# A nanobody against archaeal ribosomal protein eL31

The target is eL31, a protein of the large ribosomal subunit, from an unclassified member of Candidatus Naiadarchaeales. The sequence used may be a single domain of it.

Target sequence: MKEGKDEAPKERKIKFERVYTVPIRQLVARQRRTRVAVRNLKNFVTRHTKAKEVKIEQELNEHIWERGDRKPPIRVRVSVSVDEEGLAVVNLKK

The binder is a 114-residue nanobody (VHH), numbered sequentially along the chain rather than by an antibody scheme.

Starting design: QVQLVESGGGLVQAEGSLRLSCLVSGDISDYYSLGWYRQAPGKQREFVARIFSDDDPDYADSVRGRFTISKDNSKKTLYLQMGSLQPEDTAVYYCRLDSFYDYWGQGTQVTVSS

Predicted complex (target, then binder):
């Protein structure tokens, strides 16, 4: 019953990080536009980084949804970090 | 508000087959991917298979060649055809819809006996 078991949170080992400007708006039915924009962003990241999994961080998601489900941004500037496990994390780049 | 309902699980003998279904309450073509994950008792949830919006599939190495993922957009349903089942495939299988949020079903139990 030793207290001596140390467990630190596992850090991501980043392979690379890149900045992209991604066109995401598609002119589909208005109520579908923002969720399709999210799909398009994830497709772009997968295609350009070969990531196995794509996660959009909260600030970027809030930015994309800021004007509701009908008015996503035409494009977003993002920072994408891909770790050695194939996870791409996508953040808003100002 | 997107709901996912899995079905098709059950008990099956080794080398048997099952087909899982996941009924989605919305249009599935608007999402990045749909997939299946599984969790055995005492283990972390692990990836099984997914299908992207362009119908391109991706499989975990442990199931490649034995499982086939597909979807039917008109029926709003994701499928997993599982063949050559083994006891190590025993798990709760979850449907996942990948968007800005992850949407998960409640799971369906698959038990493979020898």
């Amino acid at each position: 019953m030793k207290e001596g078991k140390d467990e630190a949170p596992k850090e991501r080992k980043i392979k690379f990080e890149r900045v992209y400007t991604v066109p995401i708006r598609q002119l589909v039915a208005r109520q579908r536009r923002t969720r399709v924009a999210v799909r398009n962003l994830k497709n772009f990241v997968t295609r350009h980084t070969k990531a196995k999994e794509v996660k959009i961080e909260q600030e970027l998601n809030e930015h994309i949804w800021e004007r509701g489900d009908r008015k996503p941004p035409i494009r977003v500037r993002v920072s994408v970090s891909v770790d050695e496990e194939g996870l791409a994390v996508v953040n808003l780049k100002k | 508000q997107v709901q996912l309902v899995e079905s098709g699980g059950g008990l099956v003998q080794a080398e048997g087959s099952l087909r899982l279904s996941c009924l989605v309450s919305g249009d599935i073509s608007d999402y990045y991917s749909l997939g299946w994950y599984r969790q055995a008792p005492g283990k972390q949830r692990e990836f099984v298979a997914r299908i992207f919006s362009d119908d391109d599939p991706d499989y975990a190495d442990s199931v490649r060649g034995r499982f086939t993922i597909s979807k039917d957009n008109s029926k709003k349903t994701l499928y997993l055809q599982m063949g050559s089942l083994q006891p190590e495939d025993t798990a709760v299988y979850y449907c996942r819809l990948d968007s800005f949020y992850d949407y998960w079903g409640q799971g369906t139990q698959v038990t493979v006996s020898s």

The site on the target includes a positively charged helical stretch from Arg32 to Thr46, the neighboring Lys52 and Glu53, and a patch around Asn61. All structures and binding outcomes here are computed, and nothing has been measured. Each step mutates the current lead, the best design so far, and is compared with it.

## CDR1 and CDR3 positions

Step 1. It seems that Ser29 to Ala, in CDR1, is very unfavorable to predicted binding. Ser29 hydrogen bonds to target Arg39 through its backbone, and the alanine variant cannot be placed reliably on the target. Alanine has the same backbone groups, so that contact does not explain the loss. The serine hydroxyl may help shape the loop.

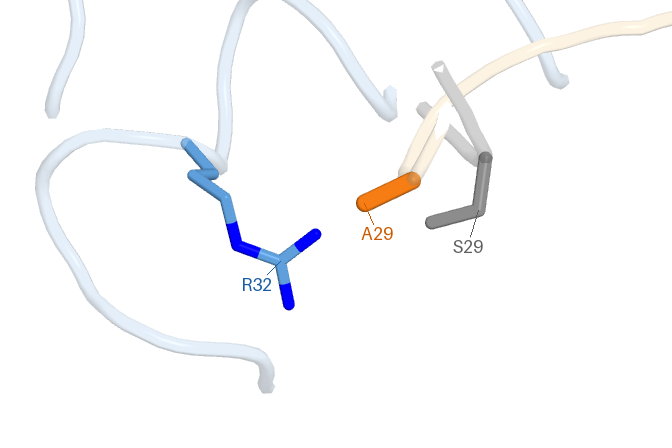
Ser29 to Ala near target Arg32, with the old side chain gray, the new one orange and target residues blue. These views use one predicted model apiece and draw its polar contacts as dashes; only those that persist from model to model count as bonds in the text.

Step 2. Next comes Ser29 to Trp, and predicted binding worsens sharply. The model finds no dependable arrangement in which to look for the bond to target Arg39. With both a smaller and a much larger side chain faring badly, the position may need serine's particular shape and polarity.

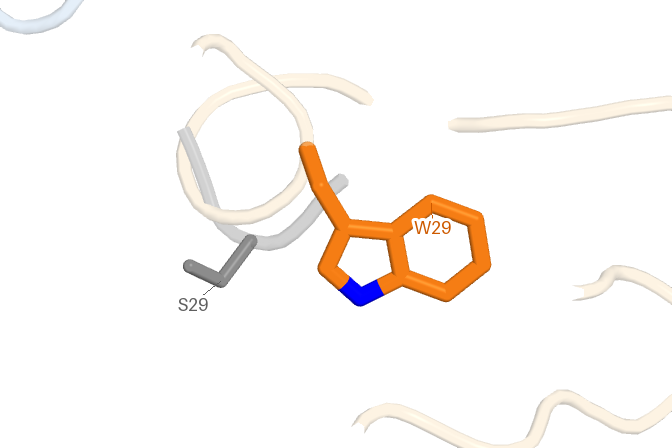
Ser29 to Trp, laid onto the earlier pose, with no target residue close enough to draw.

Step 3. The outcome of Ser99 to Arg, in CDR3, is a large loss of predicted binding. The backbone of Ser99 bonds to target Lys42, while the variant's placement is uncertain. A long, positive side chain is plausibly repelled by this basic helix.

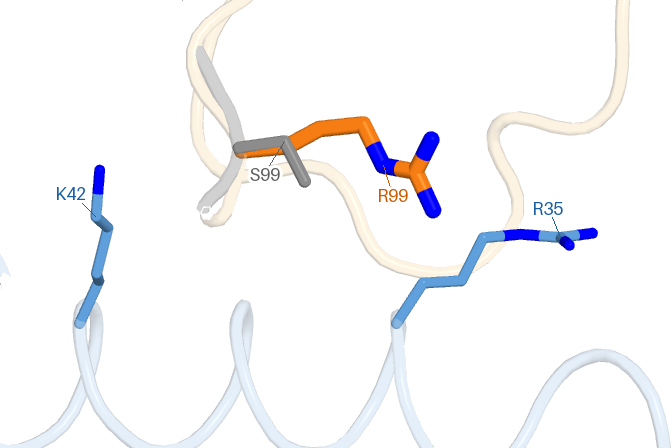
Ser99 to Arg, laid onto the earlier pose, with target Arg35 and Lys42.

Step 4. Tyr101 to Leu, also in CDR3, appears unfavorable to predicted binding. Tyr101 has no stable contact with the target, yet the leucine variant lacks a reliable pose. The ring may support the loop from within.

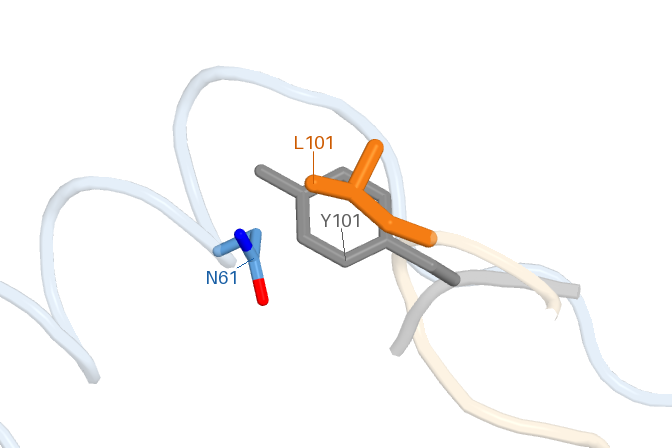
Tyr101 to Leu, with target Asn61.

## CDR2, Tyr32 and the target's Lys52 loop

Step 5. For Pro57 to Thr, in CDR2, predicted binding improves. Proline makes no lasting target contact, and threonine only grazes target Lys52. The hydrogen bond to that lysine's backbone passes from binder Arg50 to binder Tyr32. Removing proline's rigid ring may let CDR2 settle differently, since the new contact seems too light to explain the gain. Thr57 is carried forward.

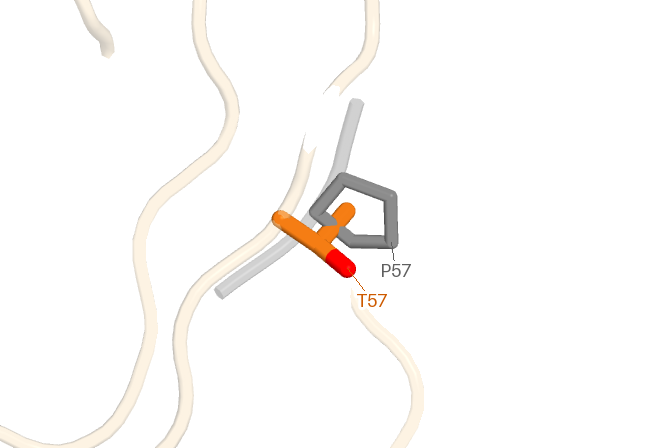
Pro57 to Thr, with no target residue close enough to draw.

Step 6. The outcome of Ser29 to Asp together with Tyr32 to Thr, both in CDR1, is a steep fall in predicted binding. In the current lead, Ser29 bonds to target Arg39, while Tyr32 lies against target Lys42 and Asn43 and hydrogen bonds to Thr46 and the Lys52 backbone. The variant has no trustworthy pose. Threonine probably lacks tyrosine's reach, but position 29 is already sensitive, so the blame cannot be divided.

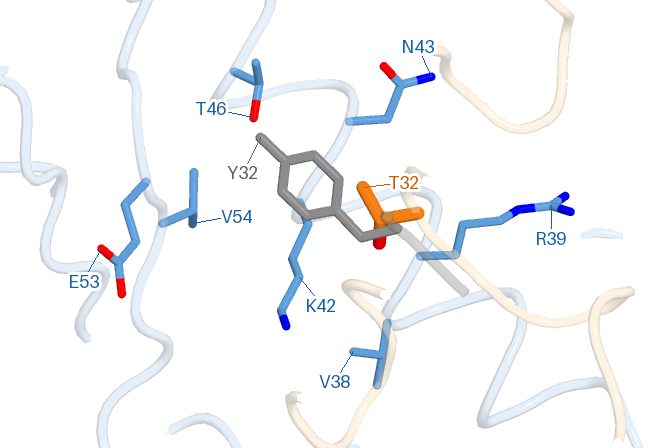
Tyr32 to Thr, with target residues including Lys42, Asn43 and Thr46.

Step 7. It seems that Phe52 to Leu, in CDR2, weakens predicted binding. The binder's phenylalanine rests against target Lys52, whereas leucine keeps no steady contact. The bond to the Lys52 backbone returns from binder Tyr32 to Arg50. A flat ring likely covers the lysine's hydrocarbon stem better than a shorter, branched side chain.

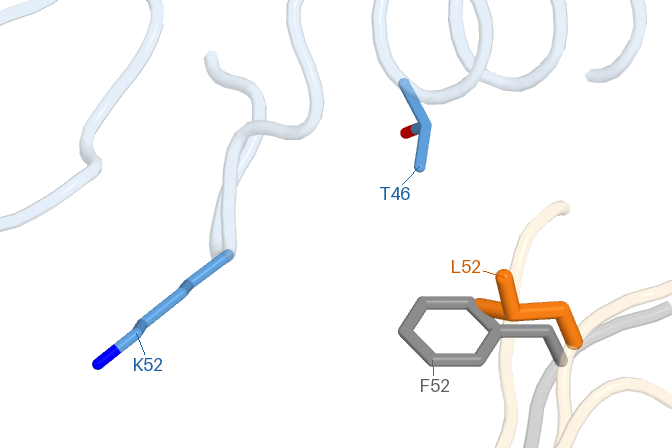
Phe52 to Leu, with target Thr46 and Lys52.

## CDR3 and the patch around the target's Asn61

Step 8. With Asp102 to Gln, in CDR3, predicted binding worsens greatly. Asp102 has no persistent target contact, and the variant cannot be positioned with confidence. The contacts offer no explanation, though the negative charge may help hold the loop or suit a basic target.

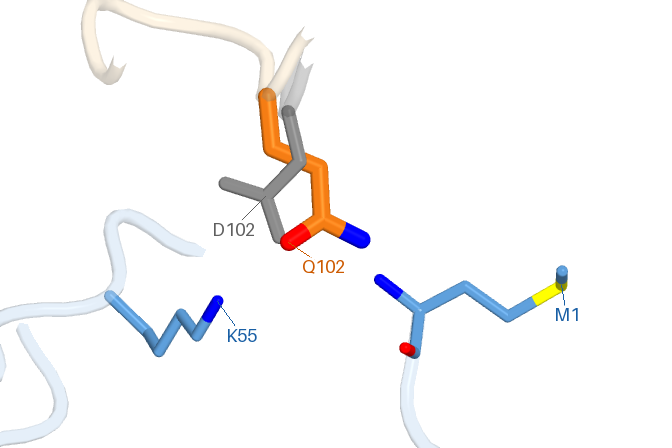
Asp102 to Gln, laid onto the earlier pose, with target Met1 and Lys55.

Step 9. The outcome of Phe100 to Glu is a large drop in predicted binding. In the current lead, this CDR3 ring sits against target Ile56, Gln58 and Asn61. With glutamate, no reliable complex emerges. A carboxylate is probably a poor substitute for a ring against isoleucine, and target Glu57 is nearby.

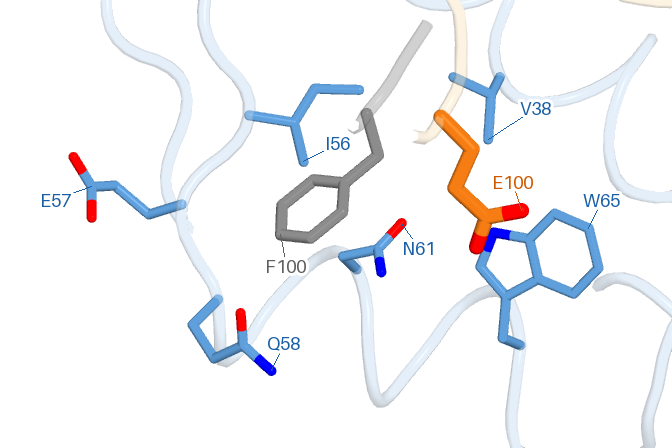
Phe100 to Glu, laid onto the earlier pose, with target residues including Ile56, Glu57, Gln58 and Asn61.

Step 10. Asp58 to Glu in CDR2, combined with Phe100 to Tyr, appears favorable to predicted binding. Asp58 brushes target Lys52, while Glu58 has no steady contact. Tyr100 stays against target Ile56 and Asn61 but leaves Gln58.

Elsewhere, binder Asp27 gains a salt bridge to target Arg35, binder Asp30 settles against target Arg32, and binder Arg50 takes over the Lys52 backbone bond from Tyr32. This step alone cannot credit either mutation, and both are carried forward.

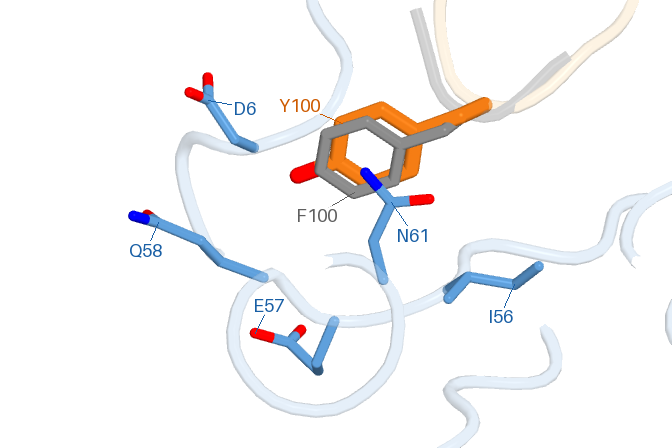
Phe100 to Tyr, with target residues including Ile56, Gln58 and Asn61.

Step 11. Tyr100 to Phe reverses one of those mutations while keeping Glu58, and predicted binding worsens. Phenylalanine regains target Gln58 alongside Ile56 and Asn61, so broader contact is not necessarily better. The comparison isolates a benefit from the tyrosine hydroxyl. It may suit the patch's polar edge, although no hydrogen bond is seen.

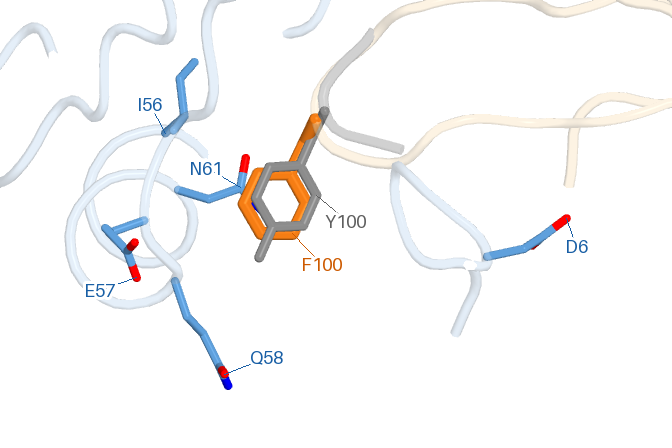
Tyr100 to Phe, with target residues including Ile56, Gln58 and Asn61.

Step 12. The outcome of Tyr103 to Arg, at the end of CDR3, is a severe loss of predicted binding. Tyr103 leans on target Lys2, near the N-terminus, and the variant's pose is unresolved. Arginine removes the ring and would bring a like charge toward that lysine, either of which could matter.

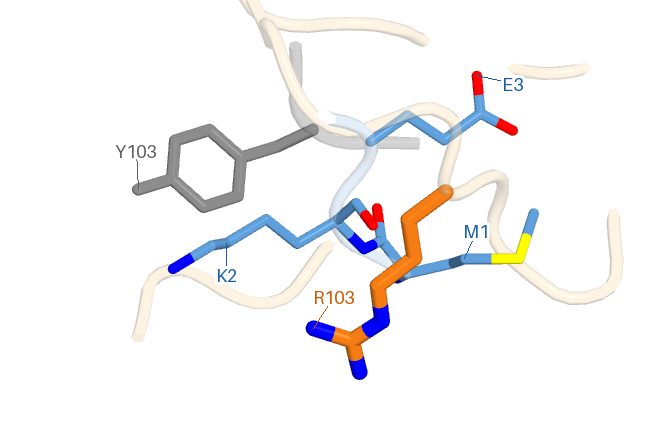
Tyr103 to Arg, laid onto the earlier pose, with target Met1, Lys2 and Glu3.

## The target's arginine-rich helix

Step 13. It seems that Ser29 to Arg with Tyr31 to Leu, both in CDR1, is strongly unfavorable to predicted binding. Ser29 bonds to target Arg39 and Tyr31 lies along target Arg35, but the variant has no dependable placement. Added positive charge and a lost ring are both plausible costs beside arginines, and the pair does not separate them.

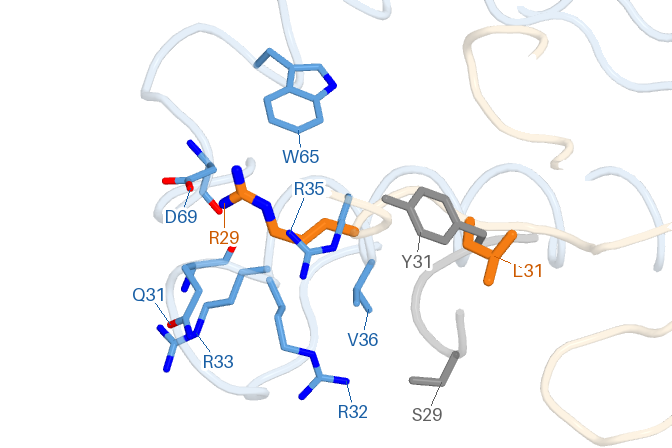
Ser29 to Arg and Tyr31 to Leu, laid onto the earlier pose, with target residues including Arg32, Arg35 and Val36.

Step 14. For Ser99 to Asn, in CDR3, predicted binding improves. Asparagine keeps serine's backbone bond to target Lys42, adds a hydrogen bond to the backbone of target Arg35, and nestles against Val38 and Arg39. A compact, neutral amide seems to reach the helix without the bulk and charge of the arginine in step 3.

Binder Asp27 also gains a salt bridge to target Arg32. Binder Tyr32 loses its packing against target Thr46, and binder Arg96 loses its salt bridge to target Glu53. Asn99 is carried forward.

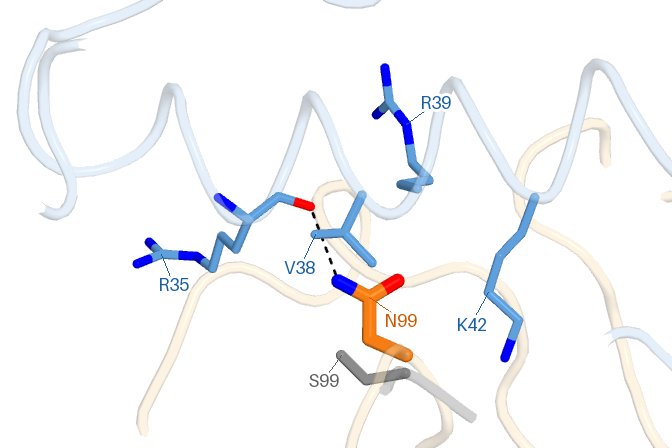
Ser99 to Asn, with target Arg35, Val38, Arg39 and Lys42.

Step 15. The outcome of Tyr31 to Trp, in CDR1, is a large loss of predicted binding. Tyrosine lies against target Arg35, whereas tryptophan makes no steady contact and the nanobody adopts a different pose. The larger ring may not fit the original arrangement, so being aromatic appears insufficient here.

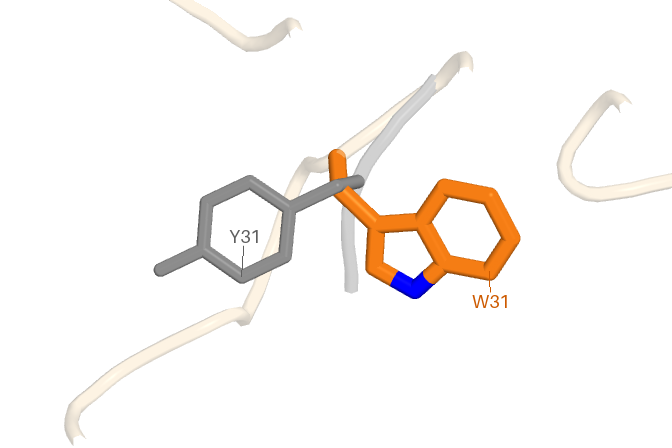
Tyr31 to Trp, with the old binder laid onto the new pose and no target residue close enough to draw.

## CDR3 at the target's Ile56

Step 16. Tyr100 to Phe, now in a current lead carrying Asn99, appears very unfavorable to predicted binding. Phenylalanine again adds target Gln58 to the Ile56 and Asn61 contacts, and binder Arg96 recovers its salt bridge to target Glu53. These contacts do not explain the loss, but the preference for tyrosine holds in both backgrounds.

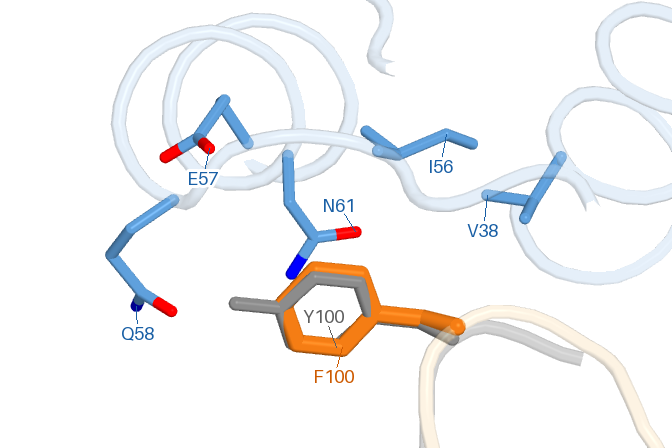
Tyr100 to Phe, with target residues including Val38, Ile56, Gln58 and Asn61.

## The assembled interface

The best design comes from step 14 and carries Pro57 to Thr, Asp58 to Glu, Ser99 to Asn and Phe100 to Tyr. Its interface is modelled with confidence, and its predicted binding is far better than the starting design's. The contribution of Glu58 is never isolated.

Final design: QVQLVESGGGLVQAEGSLRLSCLVSGDISDYYSLGWYRQAPGKQREFVARIFSDDDTEYADSVRGRFTISKDNSKKTLYLQMGSLQPEDTAVYYCRLDNYYDYWGQGTQVTVSS

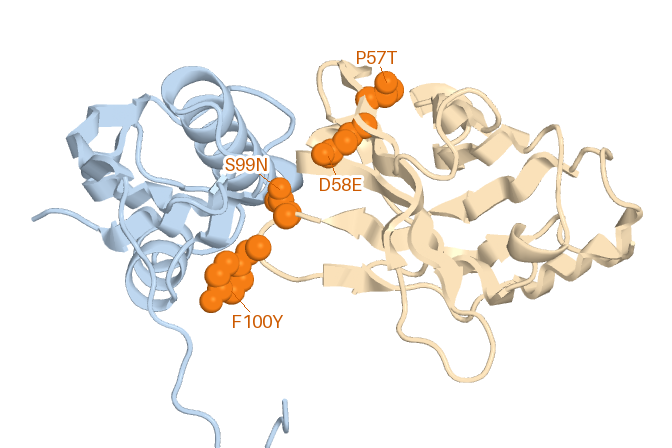
The final complex, with the target pale blue, the binder pale orange and the side chains that differ from the start as orange spheres.

## What this target wants from a binder

Along the basic helix, the predictions favor acidic and neutral polar partners. Binder Asp27 pairs with target Arg32, Asp30 with Arg32 and Arg35, and Asp98 with Lys42, although none of these aspartates is mutated to test its role. Binder Ser53 hydrogen bonds to target Asn43, and Arg50 engages the Lys52 backbone and Glu53. Position 29 is best left as serine, while position 99 favors asparagine, which reaches the helix backbone.

The predictions also favor particular rings on the binder: Tyr31 against target Arg35, Tyr32 across Lys42, Asn43 and Thr46, Phe52 by Lys52, and Tyr100 against Ile56 and Asn61. Threonine is preferred to proline at binder position 57.

They disfavor arginine at binder positions 99 and 103, tryptophan at 31, and glutamate or loss of the hydroxyl at 100. Tyr101 and Asp102 are also worth keeping, since replacing either lowers predicted binding even though neither steadily touches the target.